# Side-chain substitutions in an antibody against a MerR family regulator

The target was a MerR family transcriptional regulator from Acidithiobacillus, and the binder was an antibody Fv.

Target sequence: MVSPPITVIEAELLEEGDFCFDFPHFCTLLHCAEGEAVQLVRYGVIHPEGSGPQHWRFRSLDLYRARLSRRLSRDLEIDMAGAALAVDLLERLRGWKL

Starting antibody: VH: QVQLQESGPGLVKPSETLSLTCTVSGFSVSSYIWHWVRQAPGKGLEWLGVIRKSGTTYYNTPFTSRLTISVDTSKNQFSLKLSSVTAADTAVYYCARLKELAIDHWGQGTLVTVSS VL: EIVLTQSPDFQSVTPKEKVTITCRASQSVDIFLHWYQQKPDQSPKLLIKHAKFLESGIPSRFSGSGSGTDFTLTINSLEAEDAATYYCQQNIRRPVTFGQGTKLEIK

This is the structural model for those sequences.
């Protein structure tokens, strides 16, 4: 159902771990509007550092989790709360860590 | 800051093994994902392979049987070995760093000529 | 394997003109398309990453656009130092591939 990383990019996101993106760059990489990314933060899919959108710094894992969450929402036709939970469960089952 | 320096013999005989080392300065070699790329004289860029932080390697299809990329953390280096070389392997060889999902830094390149 | 086809292969251009180079991918590379400049006897230098993000230290006359399969590098007011070969590159799928290059010369 949900598979491990499909692309080179996703494998590299899981391994590199120490690079960051500012908010506009992150949204571009994710193909989402800033409002959608704010919702991902609110639902706990991603955990940027910084005191607000202007100062947010996102890590490799945040991008990986966001991409996975969006695939799950699309492919399973579930809402963001369901996708956030699914991402957390998949991470635990696979033992993925940073 | 980041400095990548390729080193190795500039001349290799056909059928022998081409061996190159990239010395990394400024950061630990274990902190990044590393690529090798080559460029035959007057030609374009050709990706050879990558070594990830885990030590996992991936090689371009034509090189799968001949190419080895490895890391020596004690010397802060990573290296390339290409066996059974022919004149078609004559090229400038570059080591390169992946950062933020792009290759952001390249070594100076070293020309390796395969000739008898 | 994703083939990247650049156009044109070669262009002779006048300083101060706007130059456009295109790169077409045989299948979608999303935004994981990067542009490099290579001057004679030098290593490639990253200009633009992720289709449109200018690398630090690169002059603002360079810009990039596109997503999916069609990408453009633009030099808004060409300078003599921009004479070089330009390559696009994708890294969304293995093997990593480069376009064949576009050589720019100054008239």
């Amino acid at each position: 159902m949900v598979s491990p990383p499909i692309t080179v990019i996703e494998a590299e996101l899981l391994e590199e771990g120490d690079f960051c993106f500012d908010f506009p760059h992150f949204c571009t990489l994710l193909h989402c509007a800033e409002g959608e990314a704010v919702q991902l933060v609110r639902y706990g899919v991603i955990h940027p550092e910084g005191s607000g959108p202007q100062h947010w710094r996102f890590r490799s894992l945040d991008l990986y989790r966001a991409r996975l969450s969006r695939r799950l929402s699309r492919d399973l036709e579930i809402d963001m709360a369901g996708a956030a939970l699914a991402v957390d469960l998949l991470e635990r089952l696979r033992g993925w860590k940073l | 800051q980041v400095q990548l320096q390729e080193s190795g013999p500039g001349l290799v005989k056909p059928s022998e093994t081409l061996s190159l080392t990239c010395t990394v300065s400024g950061f630990s070699v274990s902190s990044y994902i590393w690529h090798w790329v080559r460029q035959a004289p007057g030609k374009g860029l050709e990706w050879l392979g990558v070594i990830r932080k885990s030590g996992t390697t991936y090689y371009n299809t034509p090189f799968t049987s001949r190419l080895t990329i490895s890391v020596d953390t004690s010397k802060n280096q990573f290296s390339l070995k290409l066996s059974s070389v022919t004149a078609a392997d004559t090229a400038v060889y570059y080591c390169a760093r992946l950062k933020e999902l792009a290759i952001d830094h390249w070594g100076q390149g070293t020309l390796v000529t395969v000739s008898s | 394997e994703i083939v990247l086809t650049q156009s044109p292969d070669f262009q002779s251009v006048t300083p101060k003109e706007k130059v456009t180079i295109t790169c077409r991918a045989s299948q979608s590379v999303d935004i994981f398309l990067h542009w490099y400049q290579q001057k004679p006897d030098q290593s490639p230098k990253l200009l633009i990453k992720h289709a449109k993000f200018l690398e630090s230290g690169i002059p603002s006359r360079f810009s990039g656009s596109g997503s999916g399969t069609d990408f453009t590098l633009t030099i808004n007011s060409l300078e003599a130092e921009d004479a070089a070969t330009y390559y696009c590159q994708q890294n969304i799928r293995r093997p990593v591939t480069f376009g064949q290059g576009t050589k720019l010369e100054i008239k």

The site was largely helical. The heavy chain faced an acidic stretch of the target, formed by Glu12 and the loop residues Glu15 and Glu16. The light chain covered the target's hydrophobic Ile9 and Leu29, along with the nearby His25 and Thr28. Residues are numbered sequentially along each chain, rather than by an antibody convention.

All structures and binding outcomes described here were computed, not measured. Each variant was compared with its parent, the best design up to that point.

## 1. Light-chain F53K

Phe53 in CDR-L2 lay against target His25 and Thr28. In the presence of F53K, predicted binding was diminished, and the parent was kept. The variant could not be placed reliably on the target, but a flexible, charged lysine was probably a poor replacement for the ring's packing surface.

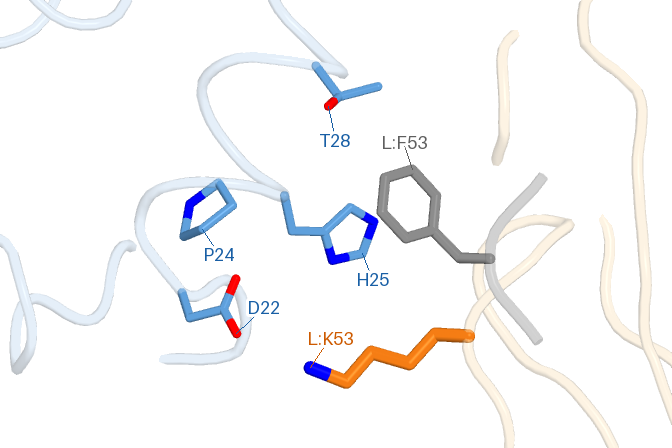
Light-chain F53K near target His25 and Thr28, with the old side chain gray, the new one orange and target residues blue. In every panel, a dashed line is a polar contact in that particular model; the text goes by what most predictions agree on, which may be fewer bonds.

## 2. Light-chain N91L

Asn91 in CDR-L3 only grazed target Val8 and Ile9. The N91L substitution was predicted to leave the antibody less able to bind and was dropped. No dependable model of the complex emerged, so it remained unclear why leucine fared worse near these hydrophobic residues.

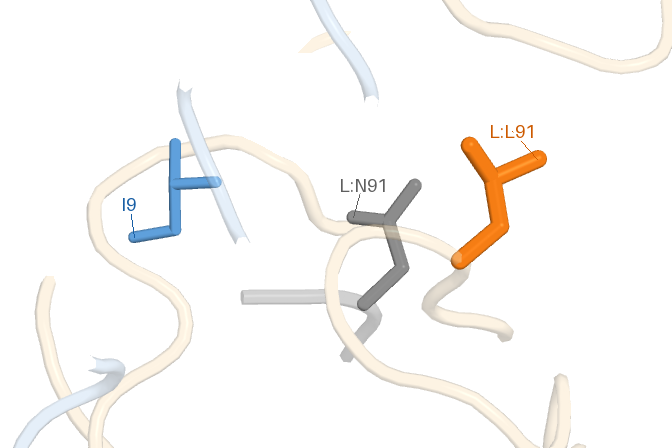
Light-chain N91L beside target Ile9.

## 3. Heavy-chain L98F

Leu98 in CDR-H3 rested against target Glu12. The modelled interaction benefited from L98F, and this variant became the parent. Phe98 kept the same partner, and its broader ring may have covered the glutamate's methylene groups more fully. Elsewhere in the heavy chain, Glu100 gained contact with target Cys20, while Lys53 and Leu101 lost packing against target Glu16 and Phe19, respectively.

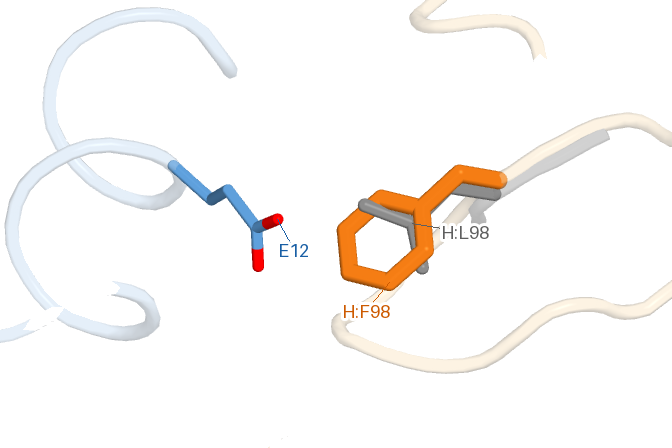
Heavy-chain L98F beside target Glu12.

## 4. Heavy-chain K99N

Lys99 in CDR-H3 made only marginal contact with target Glu16. With K99N present, computed binding was weaker, so lysine stayed. The variant's binding geometry was uncertain, but losing a positive charge may have reduced longer-range attraction to the acidic stretch.

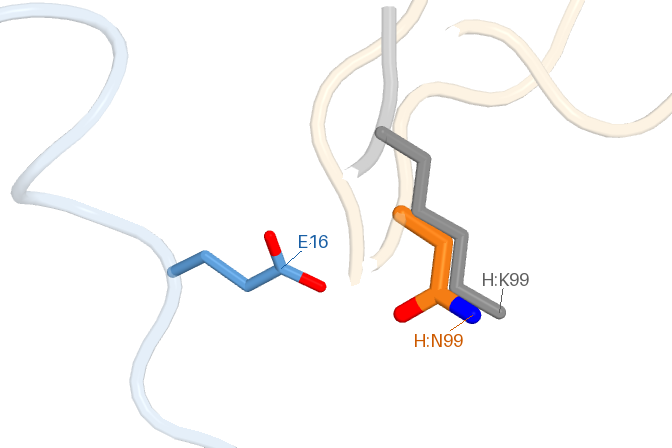
Heavy-chain K99N near target Glu16.

## 5. Light-chain F32S

Phe32 in CDR-L1 touched both Ile9 and Leu29 of the target. The F32S variant was expected to bind less well and was set aside. Its contacts could not be assigned with confidence, although serine was presumably too small and polar to span this hydrophobic pair.

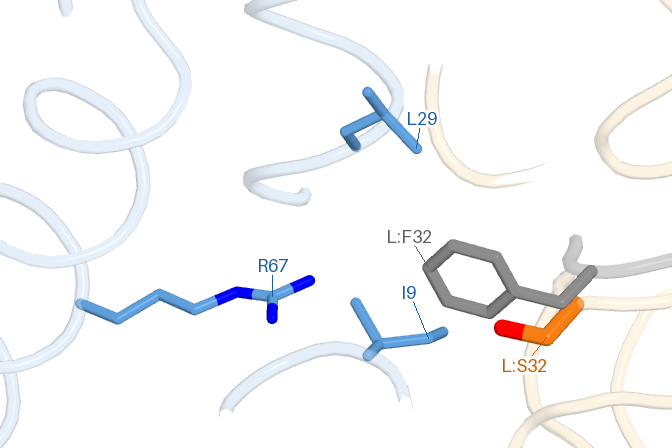
Light-chain F32S with target Ile9, Leu29 and Arg67.

## 6. Heavy-chain E100K

Glu100 in CDR-H3 lay against target Cys20 and Phe21, and its backbone hydrogen-bonded to target Glu16. The predicted interaction was essentially unaffected by E100K, and the parent was retained. Lysine lost the hydrogen bond and merely brushed the other two residues. Tolerance of a charge reversal suggested that the carboxylate contributed little.

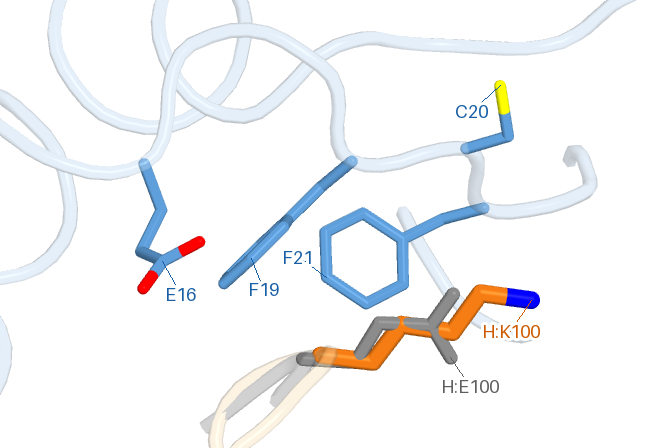
Heavy-chain E100K with target Glu16, Cys20 and Phe21.

## 7. Light-chain H50K

His50 in CDR-L2 hydrogen-bonded to target His25 and rested on target Leu29. In the presence of H50K, predicted binding fell sharply, so histidine was kept. No trustworthy arrangement of the complex was obtained. Lysine probably could not reproduce the compact ring's combination of packing and directional hydrogen bonding.

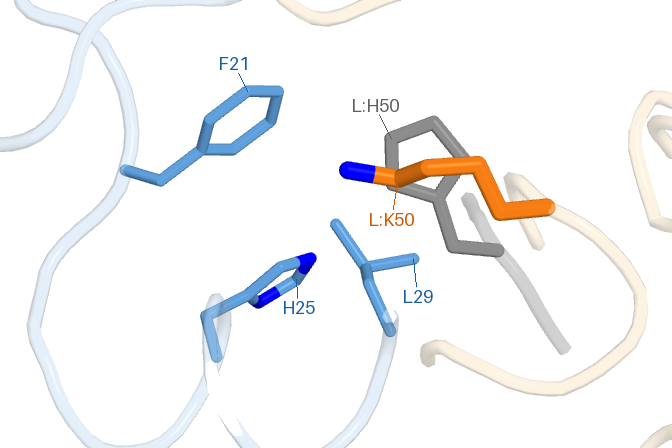
Light-chain H50K with target Phe21, His25 and Leu29.

## 8. Heavy-chain R52Y

Arg52 in CDR-H2 contacted target Ala11, Glu12 and Glu15, forming a hydrogen bond to the Ala11 backbone and a salt bridge with Glu15. The R52Y variant was predicted to be far better able to bind and became the parent.

Tyr52 hydrogen-bonded to target Glu12 and lay against both glutamates, while heavy-chain Ile33 gained contact with target Glu15. A rigid ring tipped with a hydroxyl apparently suited this surface better than a flexible countercharge.

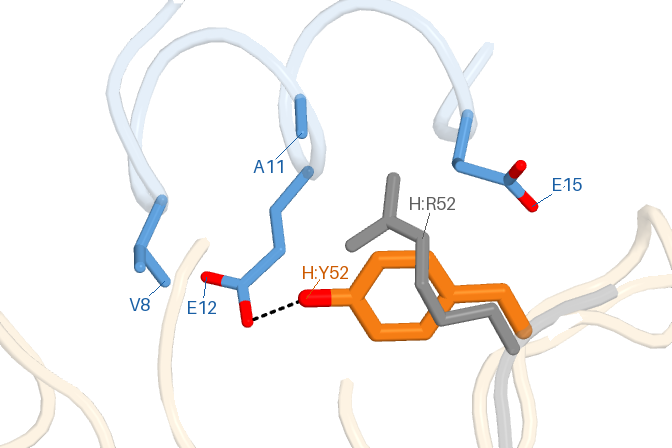
Heavy-chain R52Y with target Ala11, Glu12 and Glu15.

## 9. Light-chain K52H

Lys52 in CDR-L2 scarcely reached target Thr28. The computed interaction suffered with K52H, which was discarded. Histidine made similarly faint contact, and light-chain Phe32 gained packing against target Arg67. These contacts did not explain the decline.

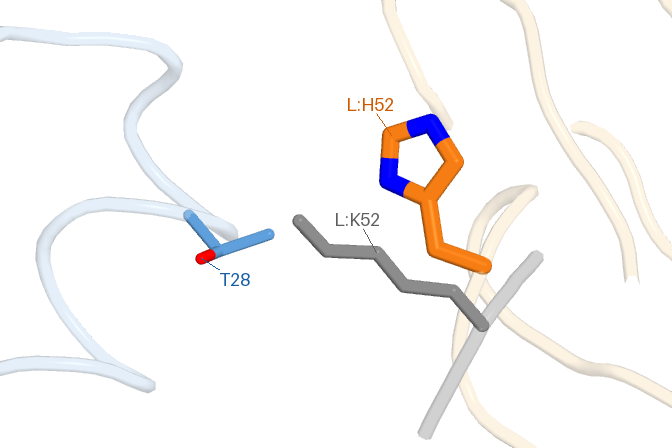
Light-chain K52H near target Thr28.

## 10. Heavy-chain E100Q

E100Q put a neutral amide in place of the Glu100 carboxylate, beside target Glu16, Cys20 and Phe21. In its presence, modelled binding appeared about the same, and the parent stood. Glutamine preserved the contacts and added a hydrogen bond to the target Cys20 backbone, while heavy-chain Ser54 gained hydrogen bonds to target Glu15. The new bonds may only have repaid the cost of displacing water.

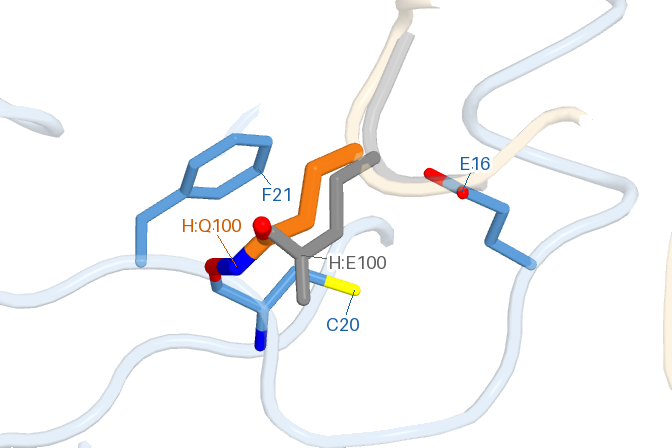
Heavy-chain E100Q with target Glu16, Cys20 and Phe21.

## 11. Heavy-chain Y52K

Tyr52 covered target Glu12 and Glu15 and hydrogen-bonded to the former. The Y52K variant was predicted to be much less able to bind, so tyrosine remained. Lysine formed a salt bridge with target Glu15 but lost the Glu12 contacts, and heavy-chain Ile33 no longer packed against target Glu15. As with arginine, complementary charge seemed to be worth less than the fit of tyrosine.

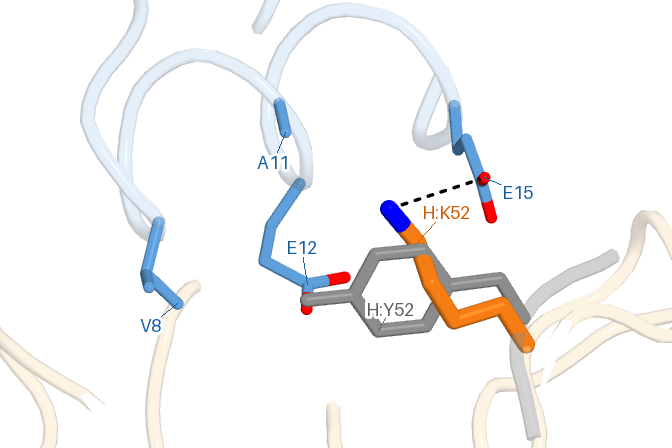
Heavy-chain Y52K with target Ala11, Glu12 and Glu15.

## 12. Light-chain F53N

F53N replaced the ring resting on target His25 and Thr28 with a small amide. The predicted interaction suffered, and phenylalanine was retained. Asparagine only skimmed both residues, and packing was also lost at target Cys20 and His31. New hydrogen bonds from heavy-chain Ser54 to target Glu15, and a salt bridge from light-chain Asp30 to target Arg67, apparently did not compensate. Together with F53K, this pointed to the value of the ring.

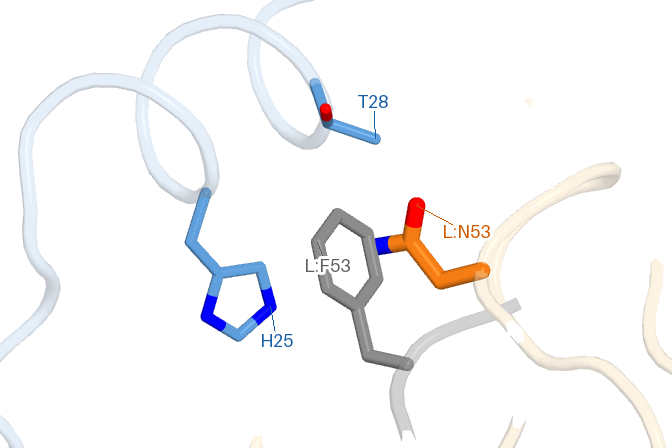
Light-chain F53N beside target His25 and Thr28.

## 13. Light-chain F32R

F32R introduced a charge where Phe32 met target Ile9 and Leu29. With this substitution, computed binding was greatly diminished, and the parent was kept. Arginine still touched target Ile9 and formed a salt bridge with Glu12, but it lost Leu29. Heavy-chain Leu101 also lost contact with target Ile9. Disruption of the hydrophobic cluster probably outweighed the new ion pair.

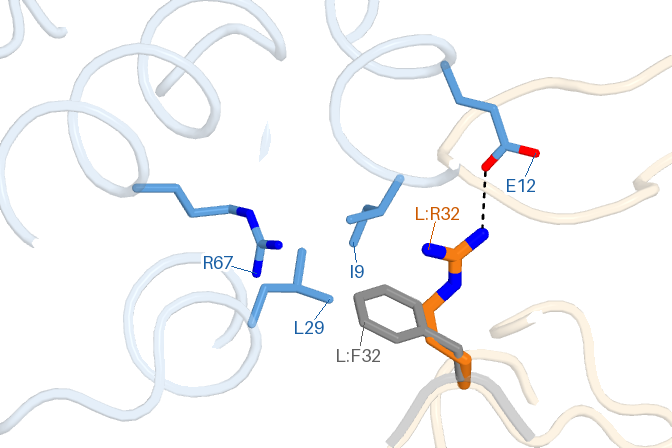
Light-chain F32R with target Ile9, Glu12 and Leu29.

## 14. Heavy-chain E100M

E100M placed a nonpolar side chain where Glu100 met target Cys20 and Phe21. The variant was expected to bind about as well as the parent and was not adopted. Methionine kept both contacts and the backbone hydrogen bond to target Glu16, again suggesting that side-chain chemistry mattered little here.

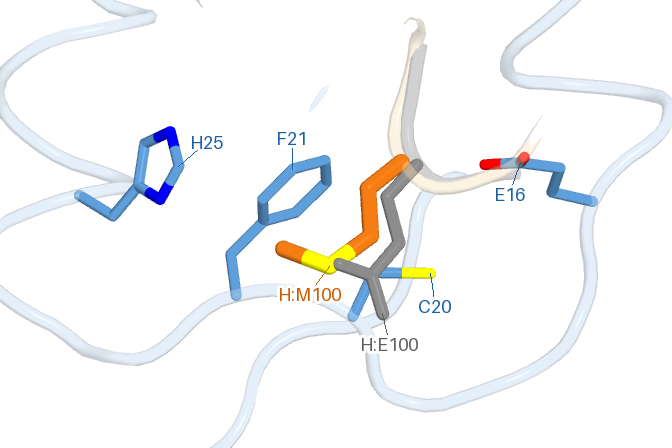
Heavy-chain E100M with target Glu16, Cys20 and Phe21.

## 15. Heavy-chain K53H

Lys53 in CDR-H2 lay against target Glu15 and made two hydrogen bonds to it, one from its own backbone and one from its side chain to the target backbone. The modelled interaction suffered severely with K53H, so lysine stayed. Histidine kept the packing and the first bond but lost the second. Its shorter reach and usually neutral ring were plausible causes beside this acidic loop.

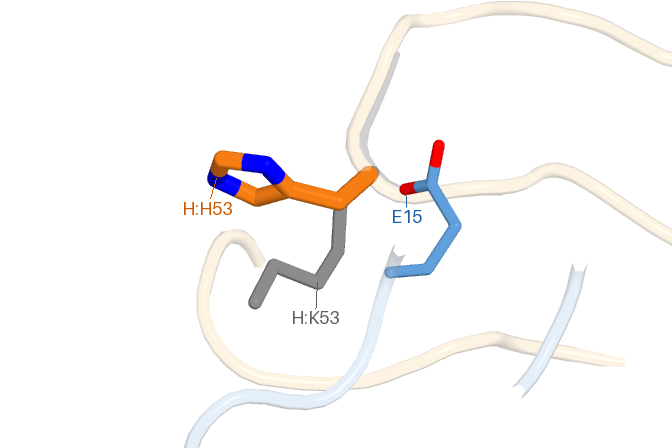
Heavy-chain K53H beside target Glu15.

## 16. Light-chain F32Y

F32Y added a hydroxyl to the ring spanning target Ile9 and Leu29. In its presence, predicted binding was enhanced, and the substitution was carried forward. Tyrosine kept both contacts, while heavy-chain Glu100 lost its backbone hydrogen bond to target Glu16. Retaining the ring probably avoided the penalties of serine and arginine, but no new contact explained the advantage over phenylalanine.

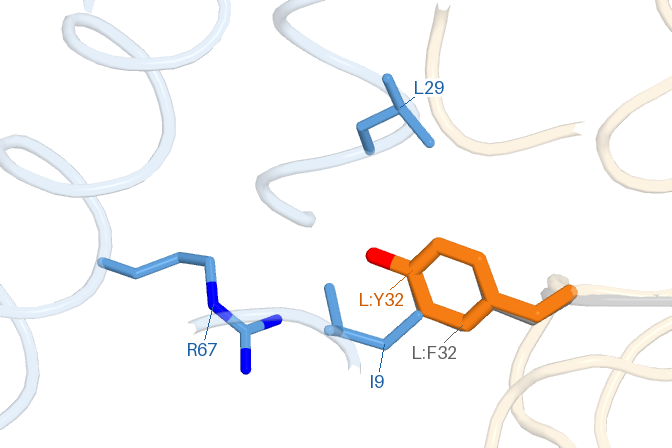
Light-chain F32Y with target Ile9, Leu29 and Arg67.

## The resulting design and the target's preferences

The best design combined heavy-chain L98F and R52Y with light-chain F32Y. It was predicted to bind far better than the starting antibody, and its interface was modelled with moderate confidence.

Final antibody: VH: QVQLQESGPGLVKPSETLSLTCTVSGFSVSSYIWHWVRQAPGKGLEWLGVIYKSGTTYYNTPFTSRLTISVDTSKNQFSLKLSSVTAADTAVYYCARFKELAIDHWGQGTLVTVSS VL: EIVLTQSPDFQSVTPKEKVTITCRASQSVDIYLHWYQQKPDQSPKLLIKHAKFLESGIPSRFSGSGSGTDFTLTINSLEAEDAATYYCQQNIRRPVTFGQGTKLEIK

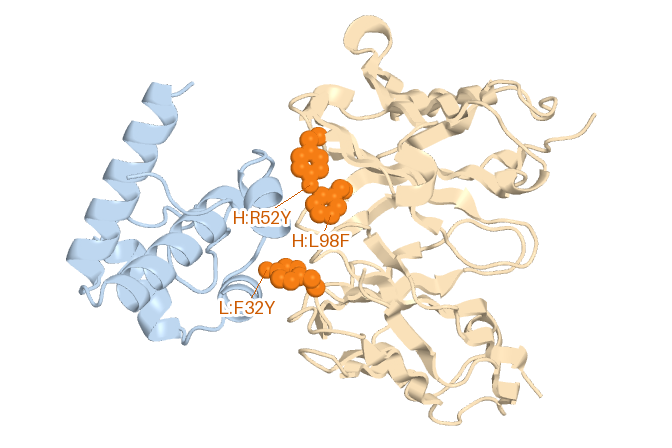
The final complex, with the target pale blue, the antibody pale orange and the side chains that differ from the start as orange spheres.

On the acidic side of the site, the predictions favored aromatic packing, with heavy-chain Tyr52 across target Glu12 and Glu15 and heavy-chain Phe98 against Glu12. They also favored keeping lysine at heavy-chain positions 53 and 99, near target Glu15 and Glu16. Heavy-chain position 100 accepted acidic, basic, amide and nonpolar side chains alike.

In the light chain, the predictions favored rings: Tyr32 over target Ile9 and Leu29, His50 hydrogen-bonded to target His25, and Phe53 against target His25 and Thr28. Light-chain Lys52 and Asn91 were preferred to the single alternative tried at each, for unclear reasons. The main change to avoid was replacing an interface ring with a small polar or long charged side chain, which weakened predicted binding even when it created a salt bridge.